The target was ketohydroxyglutarate aldolase from Flavobacterium.

Target sequence: MMRDKKVIYNRIKSEGLLPLFYHDDTEVCIAVTNALFKANVSIIEFTNRGENAIKNLQAIIKERDSSMPELLIGVGTVINADEARLFIELGADFLVSPFFDETVNTAAVKAKIPYLPGCMTPREIHLAVAAGCTTIKLFPGNVLGPAFVEAIRPLFNDIDFIVTGGVETNQENITSWFKSGVSAVGLGSKLITKNIITNKDYNSLTETAISVKTVINQIRDNNY

Starting minibinder sequence: QRDLTLEEMLELVEEVFGDKERRERWKRIAKYVEEYYVKKYGEEEGVRLASKTTRQFMKLERES

The two are predicted to dock like this:
Amino acid sequence: MMRDKKVIYNRIKSEGLLPLFYHDDTEVCIAVTNALFKANVSIIEFTNRGENAIKNLQAIIKERDSSMPELLIGVGTVINADEARLFIELGADFLVSPFFDETVNTAAVKAKIPYLPGCMTPREIHLAVAAGCTTIKLFPGNVLGPAFVEAIRPLFNDIDFIVTGGVETNQENITSWFKSGVSAVGLGSKLITKNIITNKDYNSLTETAISVKTVINQIRDNNY
Amino acid sequence: QRDLTLEEMLELVEEVFGDKERRERWKRIAKYVEEYYVKKYGEEEGVRLASKTTRQFMKLERES
């Protein structure tokens, strides 16, 4: 299902949370997707990190179309034009990369879907913005820190930042990121943990995702 | 089941999908999948993974 780019960008900002994951086991991918959707998460990123990425993307898209039609599914770790074209054909709602790549951006623009490049430096951010990107992933977050966001914020007034990499689910960590000026947090292994998957404890995943969304909403209410 | 060559896979797409638009889309997908796996895993293993993956796609599409 194709969506207007503005709807997808606005969804990311309004959610404040972009969960991301990969797993080799198709049933795990479906279960994680369902658990996040039960928490009223309406946008996720599935990462291209294993030989089953294509198969498992198809499976969660089929599950989405069947029972969660409003769920947006982006594909992460897309690092070249060939991968971009493939995942677009497979139905990705948006593309994410660990670094800005002009050829991925070109493919995304042609397909009229969002591209969220990862950037680590003001130079990379500048190049992505010059190429028309309006939402930038700051990656890896635990190396950069909230102080980095505070420092670069004045240089990029109309850009939305999503911080990803080592972001934790506790209130103190999430609050520090939003106070630094990010529009959203990307939560991976700190949200979708090995223990949840091993124990098939998807109810805990749902509960934690609800808790994180509650914290984000509280931060936004207090910041006007 | 043996691994299918790209040519055999394209023939299967012609048999599985009844409309021209879906056939052309799935032919592109089959080619992109092979290119993806060959680039990442080399010719022999890449073709094997591509055959497995594309066959699974068509099975799931037929069941929907």

All structures and binding changes described here were predicted by computer, and none was measured in the lab.

Applied to the starting design, aspartate in place of Glu63 was predicted to be binding-neutral. The glutamate only grazed the target's Lys62, and the shorter aspartate made no lasting contact, so little seemed to be at stake. The start remained the parent, the best design so far.

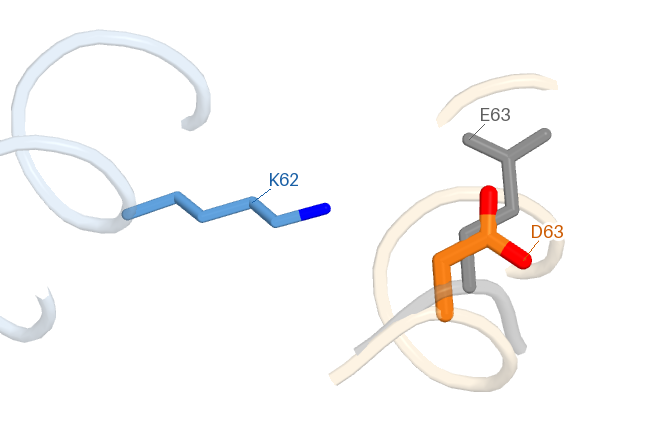
Aspartate (orange) in place of Glu63 (gray), with target Lys62 (blue). Here and below, any dashes link polar atoms that lie close in one sampled model; some don't hold up in repeat predictions, and the text doesn't count them.

The next mutant carried leucine in place of Tyr36, and its modelled binding diminished. From the binder's second helix, the tyrosine had hydrogen-bonded to target Asn48 and rested against Ile54, Glu83, Leu86 and Phe87. Leucine, with neither ring nor hydroxyl, left the binder without a reliable placement.

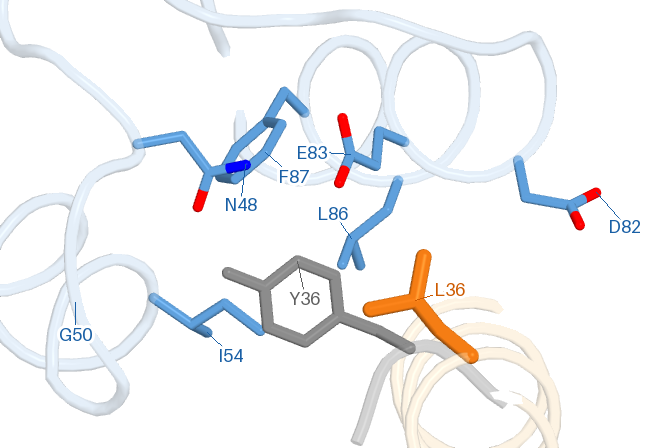
Leucine in place of Tyr36, with target Asn48, Ile54, Glu83, Leu86 and Phe87.

Phenylalanine in place of Arg25 was paired with methionine in place of Tyr32, and predicted affinity worsened. The arginine had hydrogen-bonded to the backbone of target Glu89, while the tyrosine covered target Arg85, Leu86 and Glu89. The new complex was uncertain, and this round could not divide the blame.

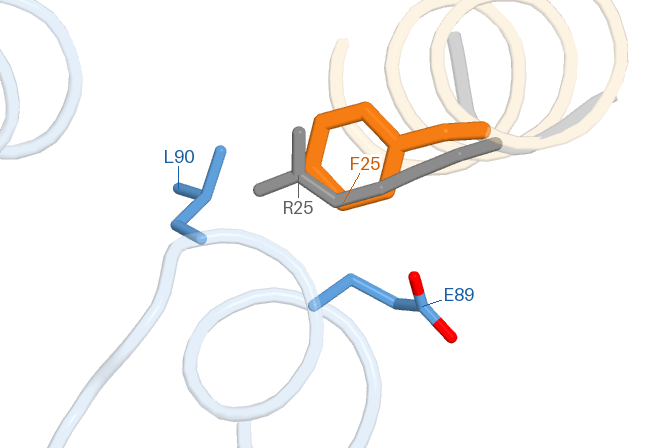
Phenylalanine in place of Arg25, overlaid on the parent's pose, with target Glu89 and Leu90.

For glycine in place of Arg28, the computed result was a loss relative to the parent. No dependable pose emerged. Glycine cannot keep the arginine's salt bridge to target Glu89, and its flexibility may also have loosened the second helix.

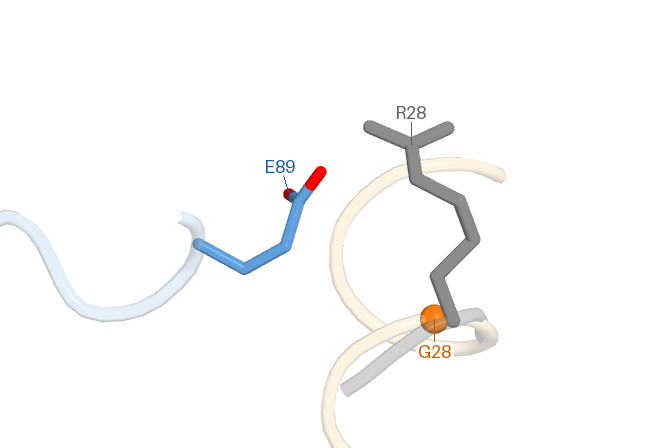
Glycine in place of Arg28, overlaid on the parent's pose, with target Glu89.

In a word, the prediction for phenylalanine in place of Leu60 was neutral. On the third helix, leucine had touched target Gln58 and made a backbone hydrogen bond to Lys62. The ring lay against both residues without evident benefit and was not kept.

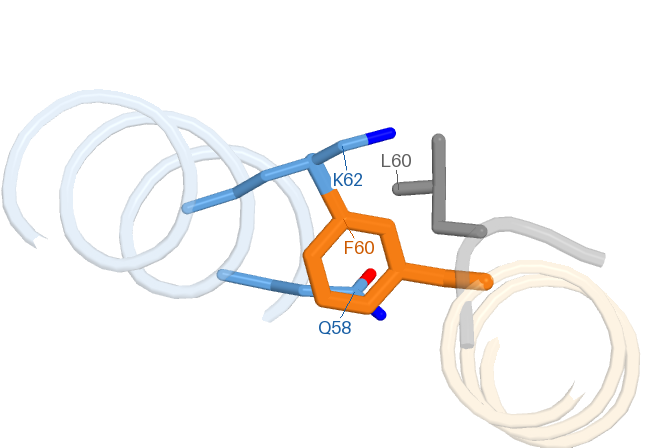
Phenylalanine in place of Leu60, with target Gln58 and Lys62.

With methionine in place of Arg25, binding was expected to go down. The variant could not be placed with confidence. Methionine is long and flexible but uncharged, and its side chain cannot donate a hydrogen bond to the backbone of target Glu89, which suggested that arginine's polar tip mattered.

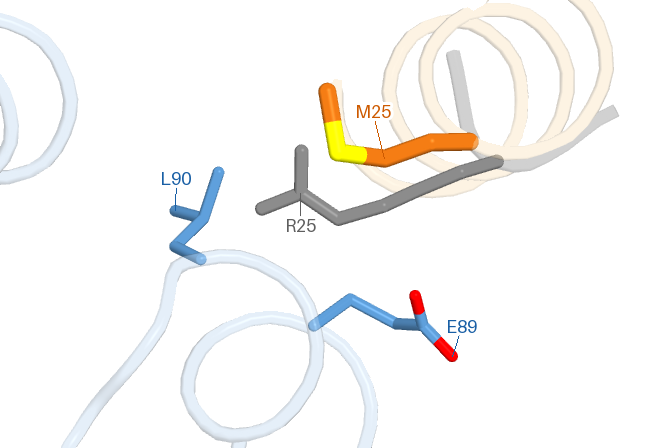
Methionine in place of Arg25, overlaid on the parent's pose, with target Glu89 and Leu90.

Applied to the parent, isoleucine in place of Thr53 disfavored binding in the prediction. Threonine had sat against target Ile54, seemingly a good partner for a more hydrophobic residue. The extra bulk may not have fitted, but the resulting structure was too uncertain to tell.

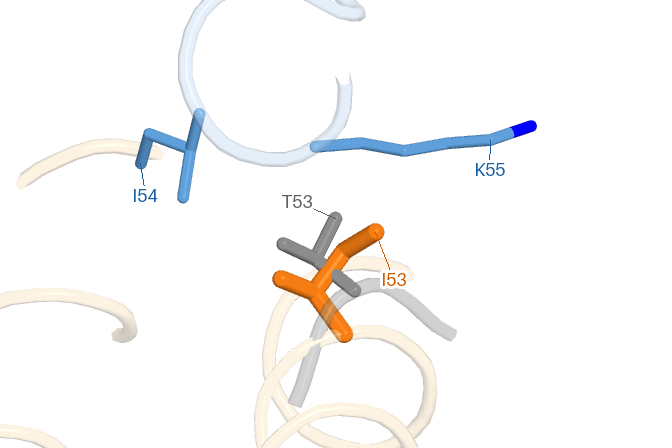
Isoleucine in place of Thr53, with target Ile54 and Lys55.

A double mutant carried threonine in place of Asp3 and phenylalanine in place of Gln56, and its modelled binding was greatly enhanced. Position 3, in a loop, made no steady contact before or after. At position 56, glutamine had touched target Lys55, whereas the ring reached Ala59 too, plausibly burying more nonpolar surface. Elsewhere, binder Trp26 met target Gln58, and binder Glu61 formed a salt bridge with target Lys62. Binder Tyr36 stopped packing against target Asn48 and Phe87, and binder Lys40 lost its bridge to target Glu83. Neither mutation was tested alone, and both passed into the new parent.

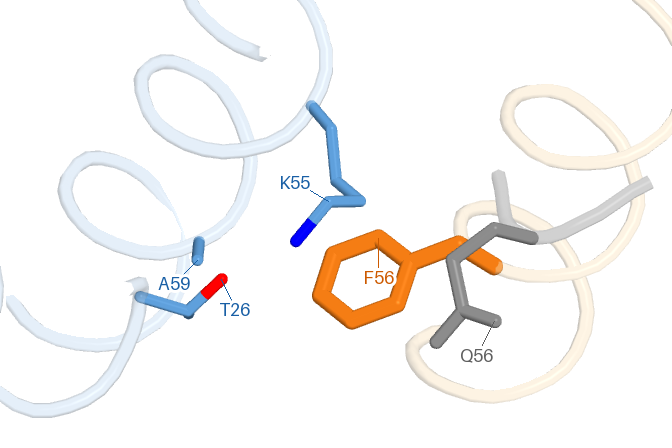
Phenylalanine in place of Gln56, with target Thr26, Lys55 and Ala59.

Asparagine in place of Tyr36 came next, and predicted affinity worsened sharply. The binder found no trustworthy pose. Asparagine can form hydrogen bonds, but it was probably too short to reach target Asn48 while covering Ile54, Glu83 and Leu86 as tyrosine had.

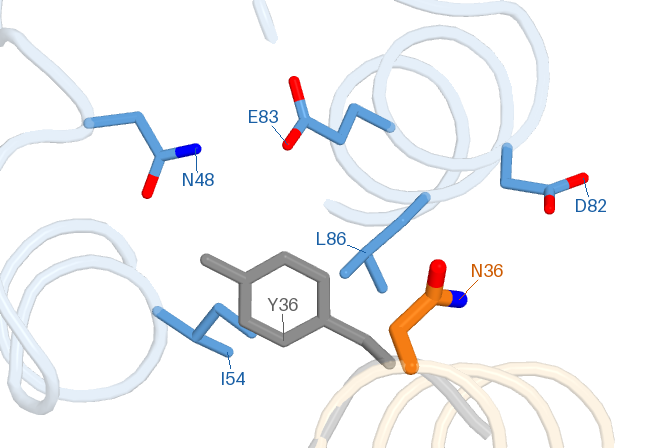
Asparagine in place of Tyr36, overlaid on the parent's pose, with target Asn48, Ile54, Glu83 and Leu86.

For serine in place of Tyr36, the computed result was a large loss relative to the parent. Placement was again unreliable. Serine retained a hydroxyl without the ring, and together with leucine and asparagine it implied that this site needed tyrosine's reach and broad face.

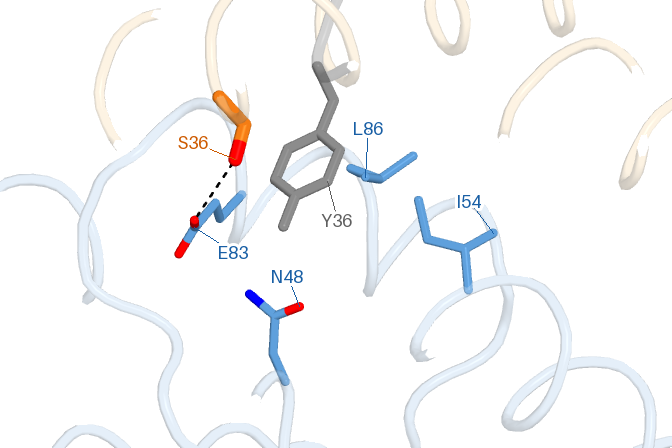
Serine in place of Tyr36, with target Asn48, Ile54, Glu83 and Leu86.

Put briefly, histidine in place of Tyr32 with methionine in place of Lys52 was predicted to be far worse. Histidine traded tyrosine's packing against target Leu86 and Glu89 for a hydrogen bond to Glu89, while position 52 only brushed target Asn52 either way. Binder Val33 gained contact with target Ile54, and binder Trp26 left target Gln58. Uncovering the hydrophobic target Leu86 may have been costly, though the two mutations were not separated.

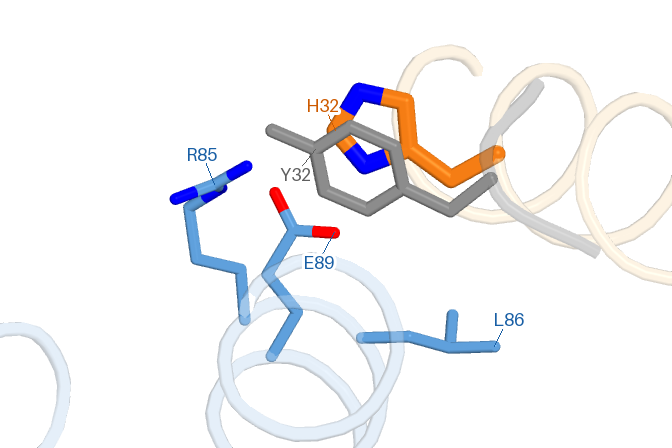
Histidine in place of Tyr32, with target Arg85, Leu86 and Glu89.

With tyrosine in place of Ile29, binding was expected to fall steeply. Isoleucine had nestled against target Glu89 and Leu90. The larger ring may have crowded that spot, although there was no firm pose to confirm it.

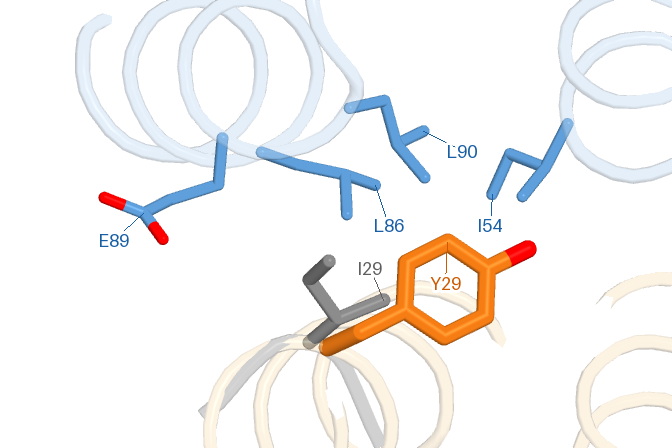
Tyrosine in place of Ile29, overlaid on the parent's pose, with target Ile54, Leu86, Glu89 and Leu90.

Applied to the parent, asparagine in place of Arg25 strongly disfavored predicted binding. The complex was poorly defined, and asparagine probably fell short of the backbone of target Glu89. Neither its polarity nor methionine's length appeared to substitute for a long, positively charged donor.

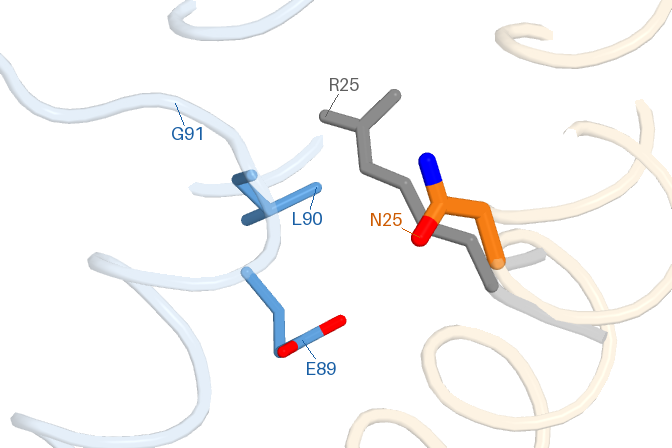
Asparagine in place of Arg25, overlaid on the parent's pose, with target Glu89, Leu90 and Gly91.

The next mutant carried lysine in place of Glu45, and its modelled binding was enhanced. The glutamate, on the third helix, had sat near target Glu51, and reversing its charge turned a likely repulsion into a salt bridge. Binder Arg25 also gained a salt bridge to target Glu89. This variant became the parent.

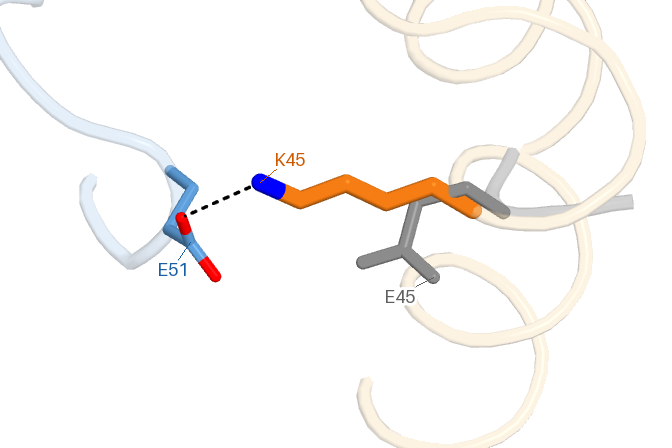
Lysine in place of Glu45, with target Glu51.

Methionine in place of Tyr32 was then tried alone, and predicted affinity improved. In this parent, tyrosine touched only target Leu86, whereas methionine lay along Arg85, Leu86 and Glu89, perhaps because a flexible nonpolar chain followed that surface better. The mutation was carried forward. It also cast suspicion on phenylalanine at position 25 in the earlier pair, although the parent had since changed.

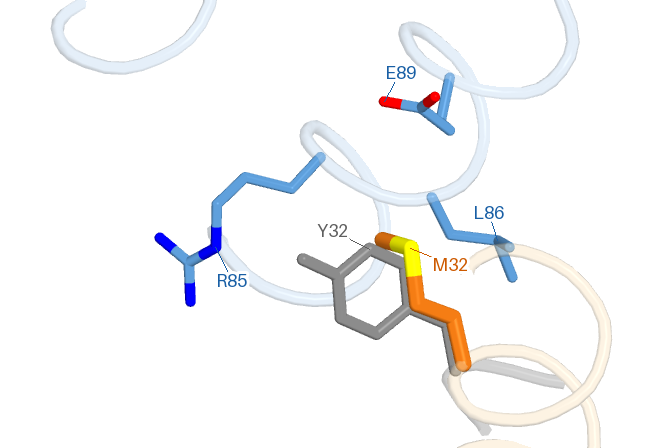
Methionine in place of Tyr32, with target Arg85, Leu86 and Glu89.

For serine in place of Val33, the computed result was a large loss against the parent. Both side chains only skimmed target Ile54 and Leu86. Binder Lys39 lost its salt bridge to target Asp82, while binder Tyr41 gained a hydrogen bond to the backbone of target Glu51. These shifts hardly explained so large a drop, and valine may have supported the binder's own packing.

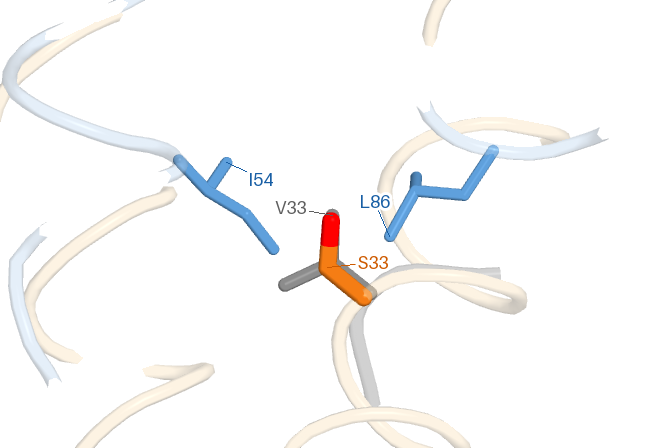
Serine in place of Val33, with target Ile54 and Leu86.

In a word, the prediction for glutamine in place of Phe57 was neutral. Glutamine kept the contact with target Gln58 but gave up Ile54 and Leu90. Binder Val33 settled against target Ile54, possibly compensating, and the parent stayed unchanged.

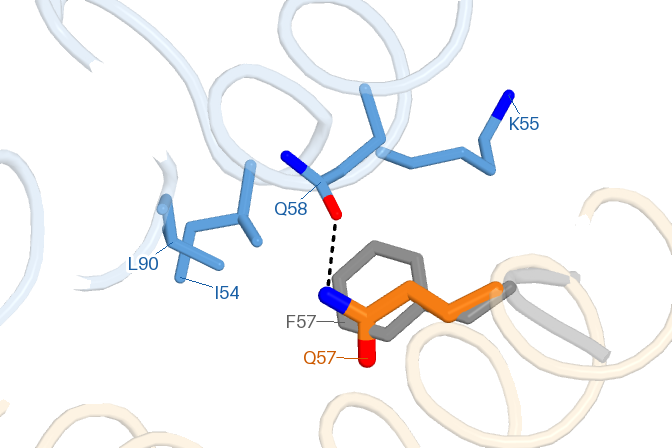
Glutamine in place of Phe57, with target Ile54, Lys55, Gln58 and Leu90.

With tyrosine in place of Leu60, binding was expected to drop sharply. Packing shifted from target Gln58 and Lys62 to Ala59 and Lys62, and binder Ser64 gained a hydrogen bond to that lysine. Since an earlier parent had tolerated phenylalanine here, the added hydroxyl or the changed surroundings seemed a likelier cause than the ring alone.

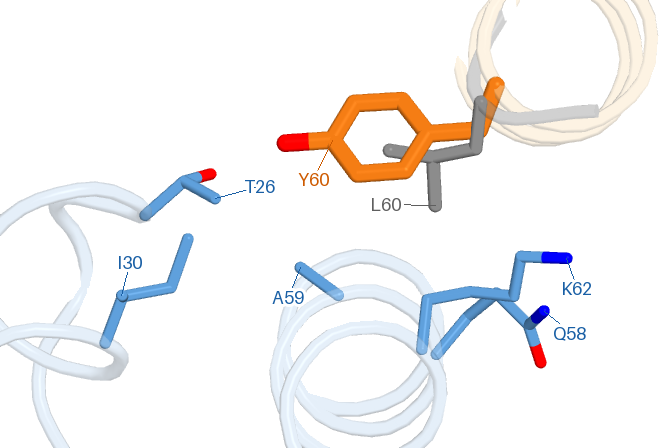
Tyrosine in place of Leu60, with target Gln58, Ala59 and Lys62.

The best design in the series carried threonine in place of Asp3, methionine in place of Tyr32, lysine in place of Glu45 and phenylalanine in place of Gln56. It was predicted to bind far better than the start, with a confidently modelled interface.

Final sequence: QRTLTLEEMLELVEEVFGDKERRERWKRIAKMVEEYYVKKYGEEKGVRLASKTTRFFMKLERES

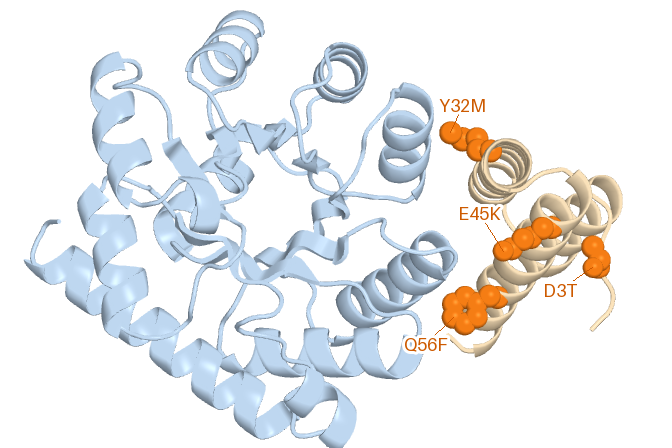
The whole final complex, with the target pale blue, the binder pale orange and side chains that differ from the start as orange spheres.

Overall, the predictions favored a binder that covered the target's Ile54, Leu86 and Leu90 with nonpolar surface and met the surrounding acids with positive charge. On the binder's second helix, that meant arginines at 25 and 28 for target Glu89, aliphatic residues at 29 and 33, flexible methionine at 32 and tyrosine at 36. Binder Tyr37 and Lys39 also engaged target Glu51 and Asp82, respectively, but were never varied. On the third helix, the favored design had lysine at 45 facing target Glu51, small threonine at 53, leucine at 60 and phenylalanine at 56, the last supported only by a paired mutation. Binder positions 57 and 63 each tolerated the one substitution tried. The predictions argued against smaller side chains at 36, uncharged ones at 25, glycine at 28, added bulk at 29 or 53, serine at 33, tyrosine at 60 and an acid beside target Glu51.